# Design review: a minibinder against a Bacteroidia recombinase zinc beta ribbon domain-containing protein

A surface crowded with lysine and arginine is awkward to bind, because their long, flexible side chains are already well served by water. This site, on a recombinase zinc beta ribbon domain-containing protein from Bacteroidia, mixed such residues with small polar ones and a few hydrophobic ones across strands, loops and helices.

Target sequence: MKKQLSITTKEMCRQNIIGVKVEDSTRSFNNTLGGTVTKPIRRTKYLKICWMCGSPYESHKSNTYACSQRCSNNLVYARKNGYLPPANMEQMTKEKNVKEVKQRFGYV

Starting binder, 88 residues: GEAEDQRLNDKIEDMAEIFDYLSPVEKANQRLYYARILDKMPLRMVRRFIELAEEQLRDPFYAKYPRAARALEEVAIAVYRRRLRNGQ

Folding the sequences together gives this model.
Amino acid sequence: MKKQLSITTKEMCRQNIIGVKVEDSTRSFNNTLGGTVTKPIRRTKYLKICWMCGSPYESHKSNTYACSQRCSNNLVYARKNGYLPPANMEQMTKEKNVKEVKQRFGYV
Amino acid sequence: GEAEDQRLNDKIEDMAEIFDYLSPVEKANQRLYYARILDKMPLRMVRRFIELAEEQLRDPFYAKYPRAARALEEVAIAVYRRRLRNGQ
Repeated sequence: MKKQLSITTKEMCRQNIIGVKVEDSTRSFNNTLGGTVTKPIRRTKYLKICWMCGSPYESHKSNTYACSQRCSNNLVYARKNGYLPPANMEQMTKEKNVKEVKQRFGYV
Repeated sequence: GEAEDQRLNDKIEDMAEIFDYLSPVEKANQRLYYARILDKMPLRMVRRFIELAEEQLRDPFYAKYPRAARALEEVAIAVYRRRLRNGQ
């Protein structure tokens, strides 16, 4: 049986999504004319499980795998040294746990 | 590497969030903004950006914002072709 030693960052960022919602928000951005433009937008928000610590977290970005910079740095170290990501993602994404976390964070 | 790919994908996702909310003038300004960013990158990174935009267009997970990804790919191709012509 093959070990899961070569899971890509892209796949890690997909597997740790346990909820998705769209909410009203605003986004500001810079433009070439100077200044900041602000727009009311519908933003996607993802409920995710950190691959390092197993804690749930929210992000507007789908391409995250850790809840914080500290956890992200620790995951980089682990991958460089051939360690598997520490969180038990299979267990953390089981239906019972997902239901409880989604209820806590207000996802359906 | 993966860190560079993540930075490039972050730029594509940033545009994807706002693109459909922009007026035609604001879209033109954002195209110019991204062209300036791409013009400062090594040419190999501009090529990688094009590849990542194309992957997003083909990947159902990311395909919810196709107009932004196409716009950024077009900008990146234009920058890439111009820099090749000019030997940059």

The binder faced the target with its first two helices and the loop following helix 3. Each candidate was made from the baseline, the best design up to that point, and compared with it. All structures and outcomes here reflect how a computer model saw the interface, not what a laboratory measured.

1. L57R, in binder helix 3, left the ranking essentially unchanged. Neither leucine nor arginine kept a steady contact with the target, so the added positive charge probably lay too far from the basic surface to matter. The starting design remained the baseline.

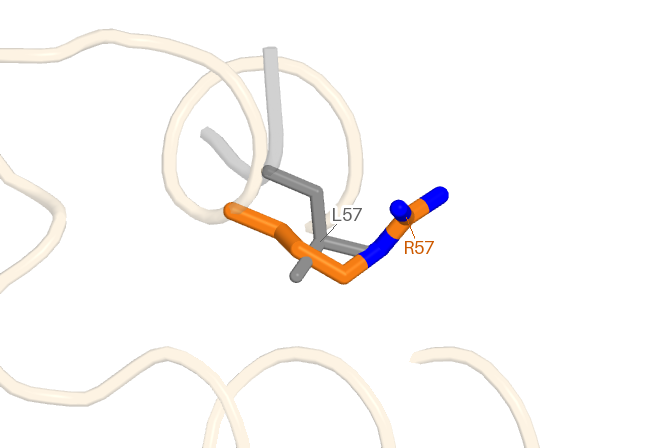
The L57R edit, with no target residue near enough to draw; close-ups show the old side chain in gray, the new one in orange and any target residues in blue. The close-ups each come from a single predicted structure, whose polar contacts are dashed; the text counts only contacts that most of the models share.

2. Y21M, in helix 1, was predicted to weaken binding. Tyr21 had rested against target Ile41 and hydrogen-bonded to the backbone of Arg42. Methionine kept Ile41 and also reached target Arg27, Phe29 and Lys39, but lost the hydrogen bond. Broader contact from a flexible chain apparently could not replace a ring with an anchoring hydroxyl, and tyrosine stayed.

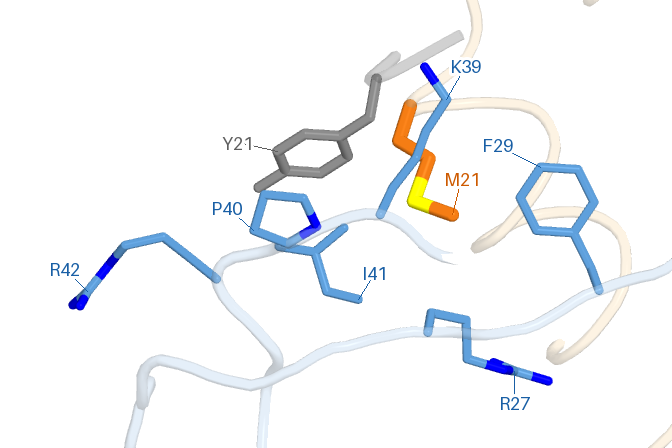
Y21M with target Arg27, Phe29, Lys39, Pro40, Ile41 and Arg42.

3. The helix 1 edit D10R ranked lower. Aspartate's hydrogen bond to target Asn63 gave way to simple packing against that residue. The charge reversal also put arginine near target Lys61, where repulsion may have added to the cost. The edit was dropped.

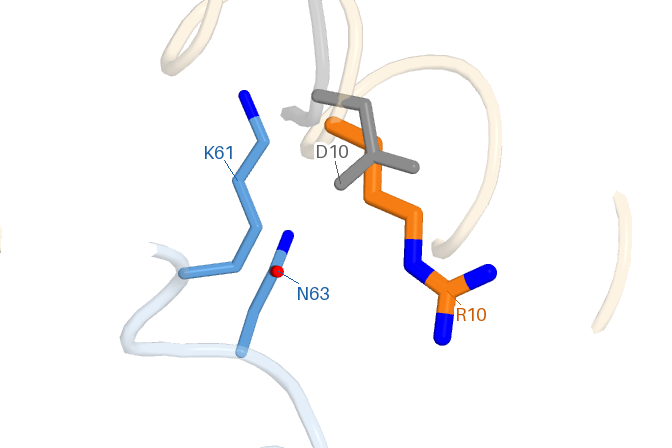
D10R beside target Lys61 and Asn63.

4. I18V in helix 1 and F61M in the loop after helix 3 together came out behind in the prediction. Ile18 had lain against target Arg27 and Phe29, whereas the shorter valine met Phe29 and Lys39. Phe61 had touched target Arg14 and Ile17, and methionine retained only Arg14. Either change in packing could have been responsible, and neither edit was kept.

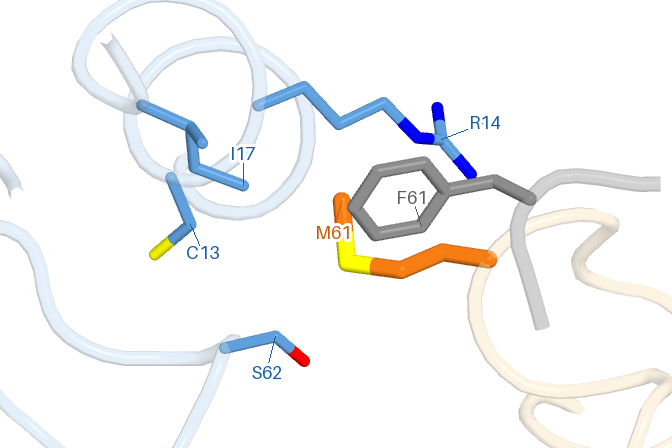
F61M with target Cys13, Arg14, Ile17 and Ser62.

5. Y62Q, in the same loop, was a predicted loss. Tyrosine had only grazed target Lys10, Arg14 and Ser62, and glutamine brushed Lys10 alone. Elsewhere, binder Glu13 stopped packing against target Lys61. Such light direct contacts explained little, although the ring may have helped hold the loop in shape. Tyr62 was retained.

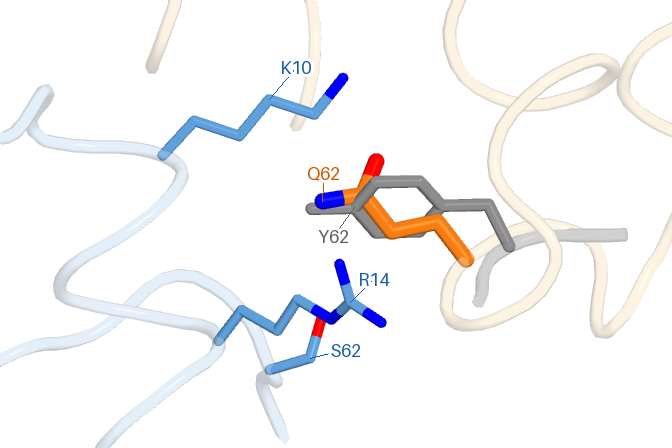
Y62Q near target Lys10, Arg14 and Ser62.

6. A candidate carrying R36Q and K40R, both in helix 2, ranked about level with the baseline. Arg36 had leaned on target Thr32, which glutamine scarcely reached, while position 40 had no lasting target contact in either form. The Arg36 contact therefore seemed to contribute little. The baseline stood.

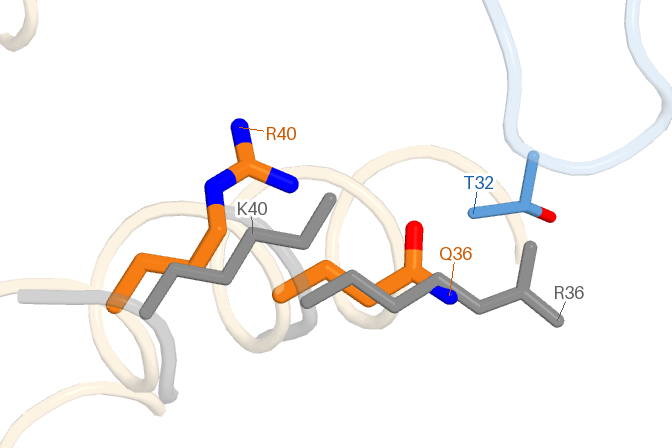
R36Q and K40R with target Thr32.

7. E17H, in helix 1, was predicted to weaken binding sharply. Glu17 had formed salt bridges with target Arg27 and Arg43 while lying against the latter. The histidine candidate could not be placed on the target with confidence, so its contacts were unknown. A shorter, mostly neutral side chain presumably left the arginines without a countercharge, and the edit was discarded.

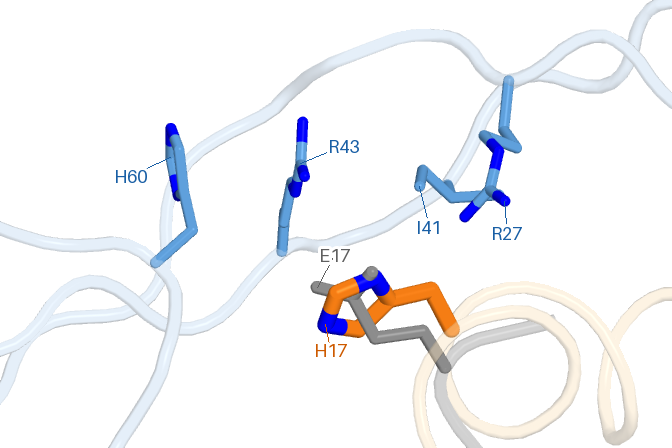
E17H with target Arg27, Ile41, Arg43 and His60.

8. D14I and Y21R, made together in helix 1, ranked far lower. Asp14 had paired with target Arg27 and Lys61, and Tyr21 had engaged Ile41 and the Arg42 backbone. No reliable bound arrangement emerged for the candidate. Removing an acid while adding a base plausibly suited this positive surface poorly, but the edits' separate shares were unknown. Both were set aside.

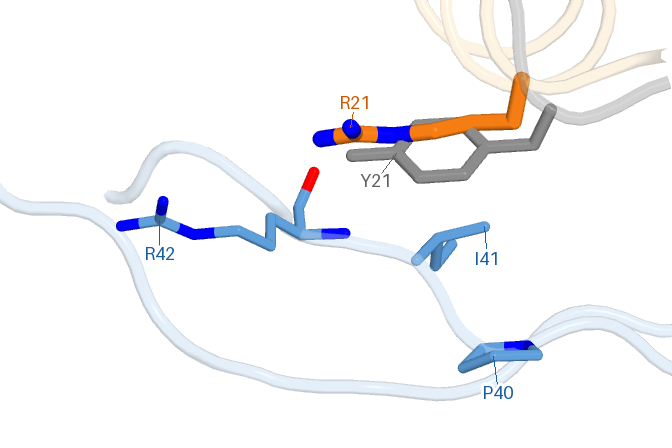
Y21R with target Pro40, Ile41 and Arg42.

9. Q30S, in helix 2, made no clear difference to the prediction. Glutamine had packed against target Phe29 and hydrogen-bonded to the Asn30 backbone, while serine bonded to Thr32 instead. Among other shifts, binder Met15 gained contact with target Phe29 as binder Leu22 lost it. These exchanges may have cancelled out, and Gln30 stayed.

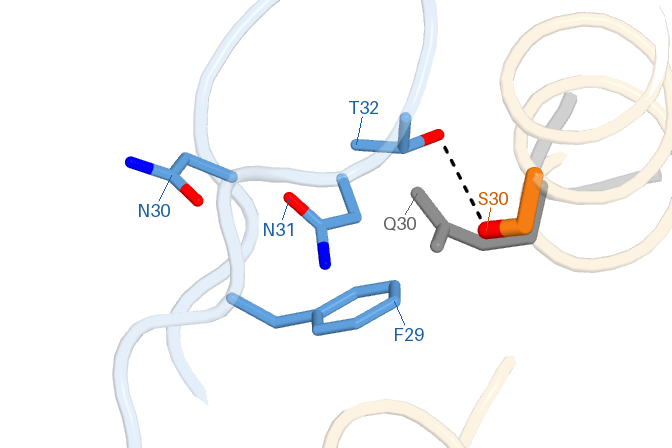
Q30S alongside target Phe29, Asn30, Asn31 and Thr32.

10. Combining E2N and I18W in helix 1 gave a predicted loss. Asn2 preserved the hydrogen bond to target Thr9 but not the salt bridge to Arg79. Trp18 touched target Arg27 and Phe29 just as isoleucine had, while binder Glu13 lost its packing against target Lys61. The missing charge and the bulkier side chain were both possible causes, and neither edit went forward.

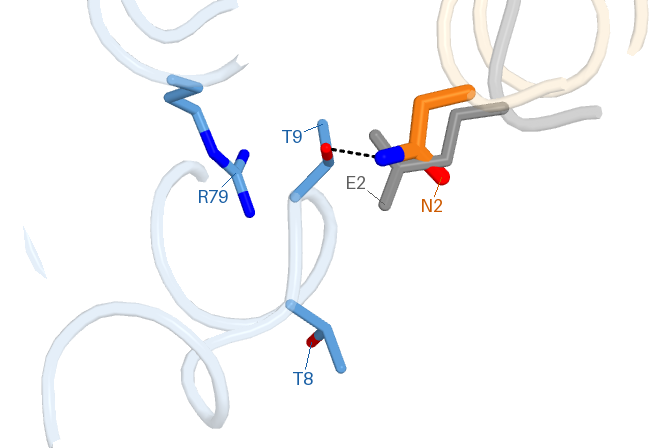
E2N with target Thr8, Thr9 and Arg79.

11. P66A, at the start of helix 4, ranked higher. Neither residue held a steady contact with the target. Elsewhere, binder Tyr33 gained a hydrogen bond to target Asn30, and binder Lys64 lost its bond to target Tyr46, a trade that did not explain the result. Removing proline's backbone constraint may have let the preceding loop settle differently. This candidate became the baseline.

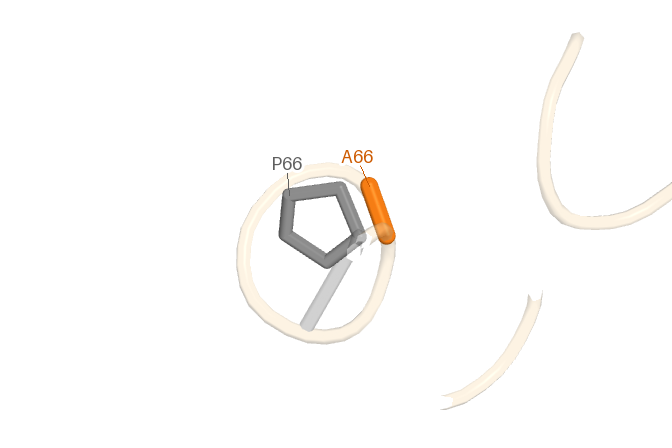
P66A, with no target residue close enough to be shown.

12. With I18Q in helix 1, the design came out behind in the prediction. Glutamine still met target Phe29 but no longer packed against Arg27. The valine and tryptophan candidates had also ranked lower, though each carried another edit. Taken together, the results suggested that a medium-sized hydrophobic side chain best fitted against the target's aromatic ring and arginine. Ile18 stayed.

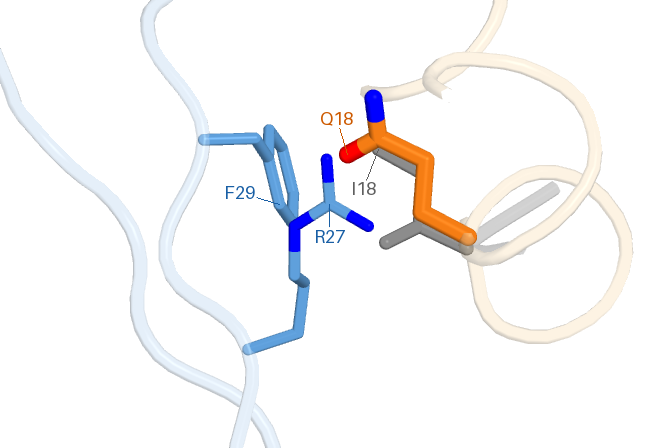
I18Q with target Arg27 and Phe29.

13. E2G, near the start of helix 1, produced neither a predicted gain nor a loss. Glycine gave up the hydrogen bond to target Thr9 and the salt bridge to Arg79, merely skimming Thr9. Binder Gln6 picked up packing against target Thr9 and Tyr65, perhaps compensating. The edit was not adopted, but it hinted that I18W had been the costlier part of candidate 10.

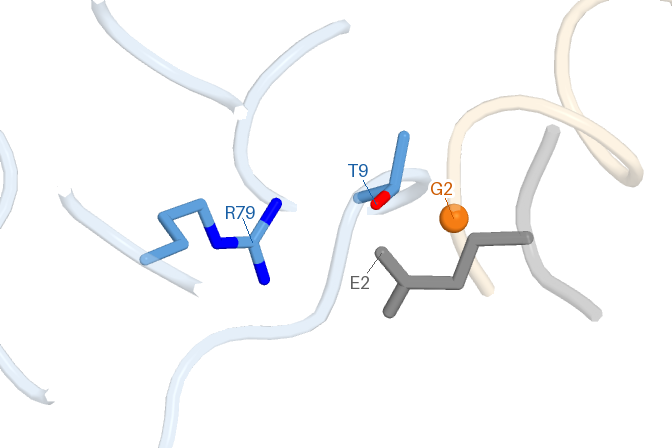
E2G near target Thr9 and Arg79.

14. N29D, in helix 2, was predicted to strengthen binding. In the baseline, Asn29 had touched target Asn31 and used its own backbone to hydrogen-bond to Thr32. Aspartate packed against both residues and bonded to the backbone and side chain of Thr32. Binder Tyr33 meanwhile exchanged its bond to target Asn30 for packing against Thr32. A carboxylate is a strong acceptor for backbone amides and hydroxyls, which probably favored it here. N29D joined P66A in the baseline.

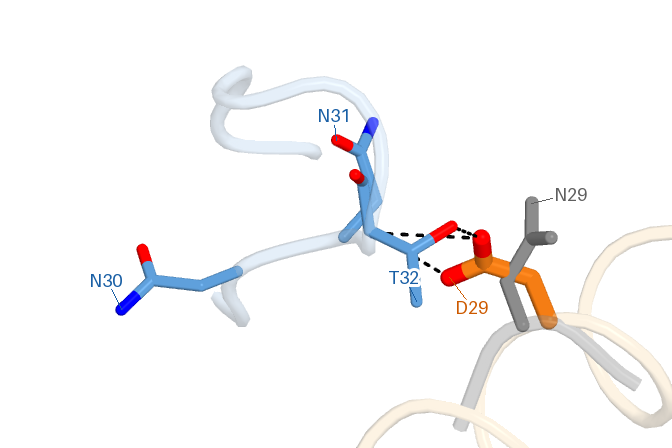
N29D with target Asn30, Asn31 and Thr32.

15. The ranking held steady with R36I in helix 2. Arginine's packing against target Thr32 dwindled to a glancing touch, much as it had with glutamine. Tolerance of both a polar and a hydrophobic replacement suggested a peripheral position, and the baseline kept Arg36.

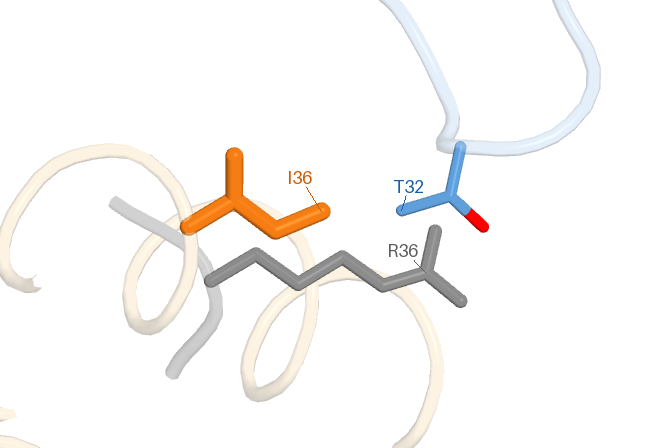
R36I beside target Thr32.

16. D14Y, in helix 1, came out roughly even in the prediction. The salt bridges to target Arg27 and Lys61 disappeared, but tyrosine lay against Arg27 and hydrogen-bonded to the Ser28 backbone. Binder Asp10 took over the pairing with target Lys61, and binder Glu26 gained contact with target Phe29. These replacements apparently offset the lost charge without improving on it, so Asp14 remained.

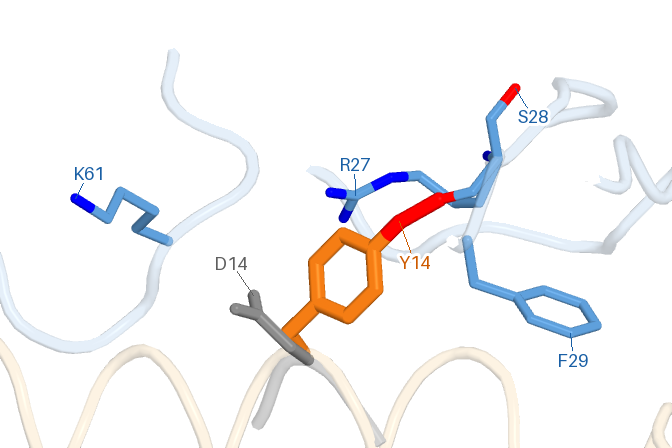
D14Y with target Arg27, Ser28, Phe29 and Lys61.

17. M15F in helix 1 and Q56W in helix 3 together yielded a predicted gain. Neither position steadily touched the target before or after. New packing appeared elsewhere: binder Glu13, Tyr33 and Phe61 met target Ser62, Asn31 and Tyr46, respectively. The aromatic side chains may have adjusted how the binder's helices sat together, though neither could be credited alone. Both were carried forward.

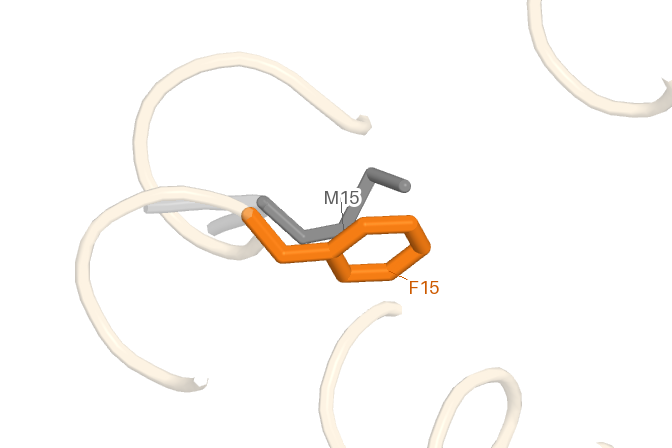
M15F, with no target residue within drawing distance.

The best design overall was candidate 17, which combined M15F, N29D, Q56W and P66A. It ranked far higher than the starting design, and its interface was predicted with confidence.

Final sequence: GEAEDQRLNDKIEDFAEIFDYLSPVEKADQRLYYARILDKMPLRMVRRFIELAEEWLRDPFYAKYARAARALEEVAIAVYRRRLRNGQ

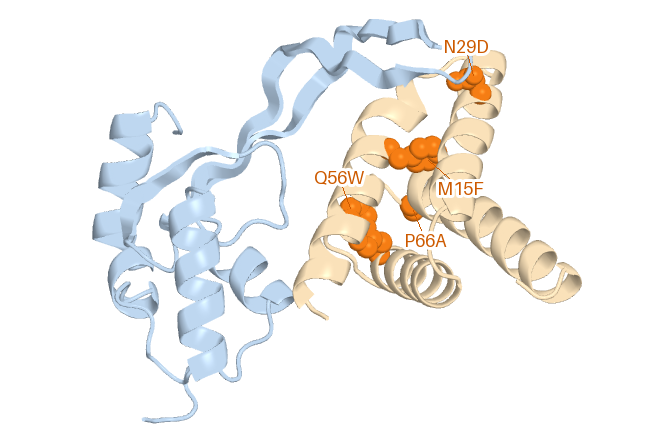
The whole final complex, with the target in pale blue, the binder in pale orange and the side chains that differ from the start as orange spheres.

The predictions favored an acidic face on binder helix 1, interspersed with well-fitted hydrophobic side chains. The clearest requirement was Glu17, paired with target Arg27 and Arg43. Binder Asp10 suited target Lys61 and Asn63, while position 14 accepted either an acid or a tyrosine that made contacts of its own. Position 18 did best with isoleucine against target Arg27 and Phe29, and position 21 with tyrosine, which could both cover target Ile41 and bond to the Arg42 backbone.

On helix 2, the predictions preferred aspartate at position 29 as a hydrogen-bond acceptor for target Thr32. In the loop after helix 3, they supported keeping Tyr62, which bonded to target Ser62 in the final model, and less certainly Phe61, which was only edited as part of a pair. Binder Glu26 paired with target Lys39, and binder Asp59 with target Lys10 and Arg14, but neither was tested. Binder positions 2, 30 and 36 tolerated some substitutions without benefit, whereas most of the retained edits lay outside direct contact, suggesting that the supporting fold also mattered.

What the predictions disfavored was replacing the acid at position 17 with histidine, putting arginine on the contact face of helix 1, making position 18 polar or possibly changing its size, and trading the tyrosines at 21 and 62 for flexible side chains.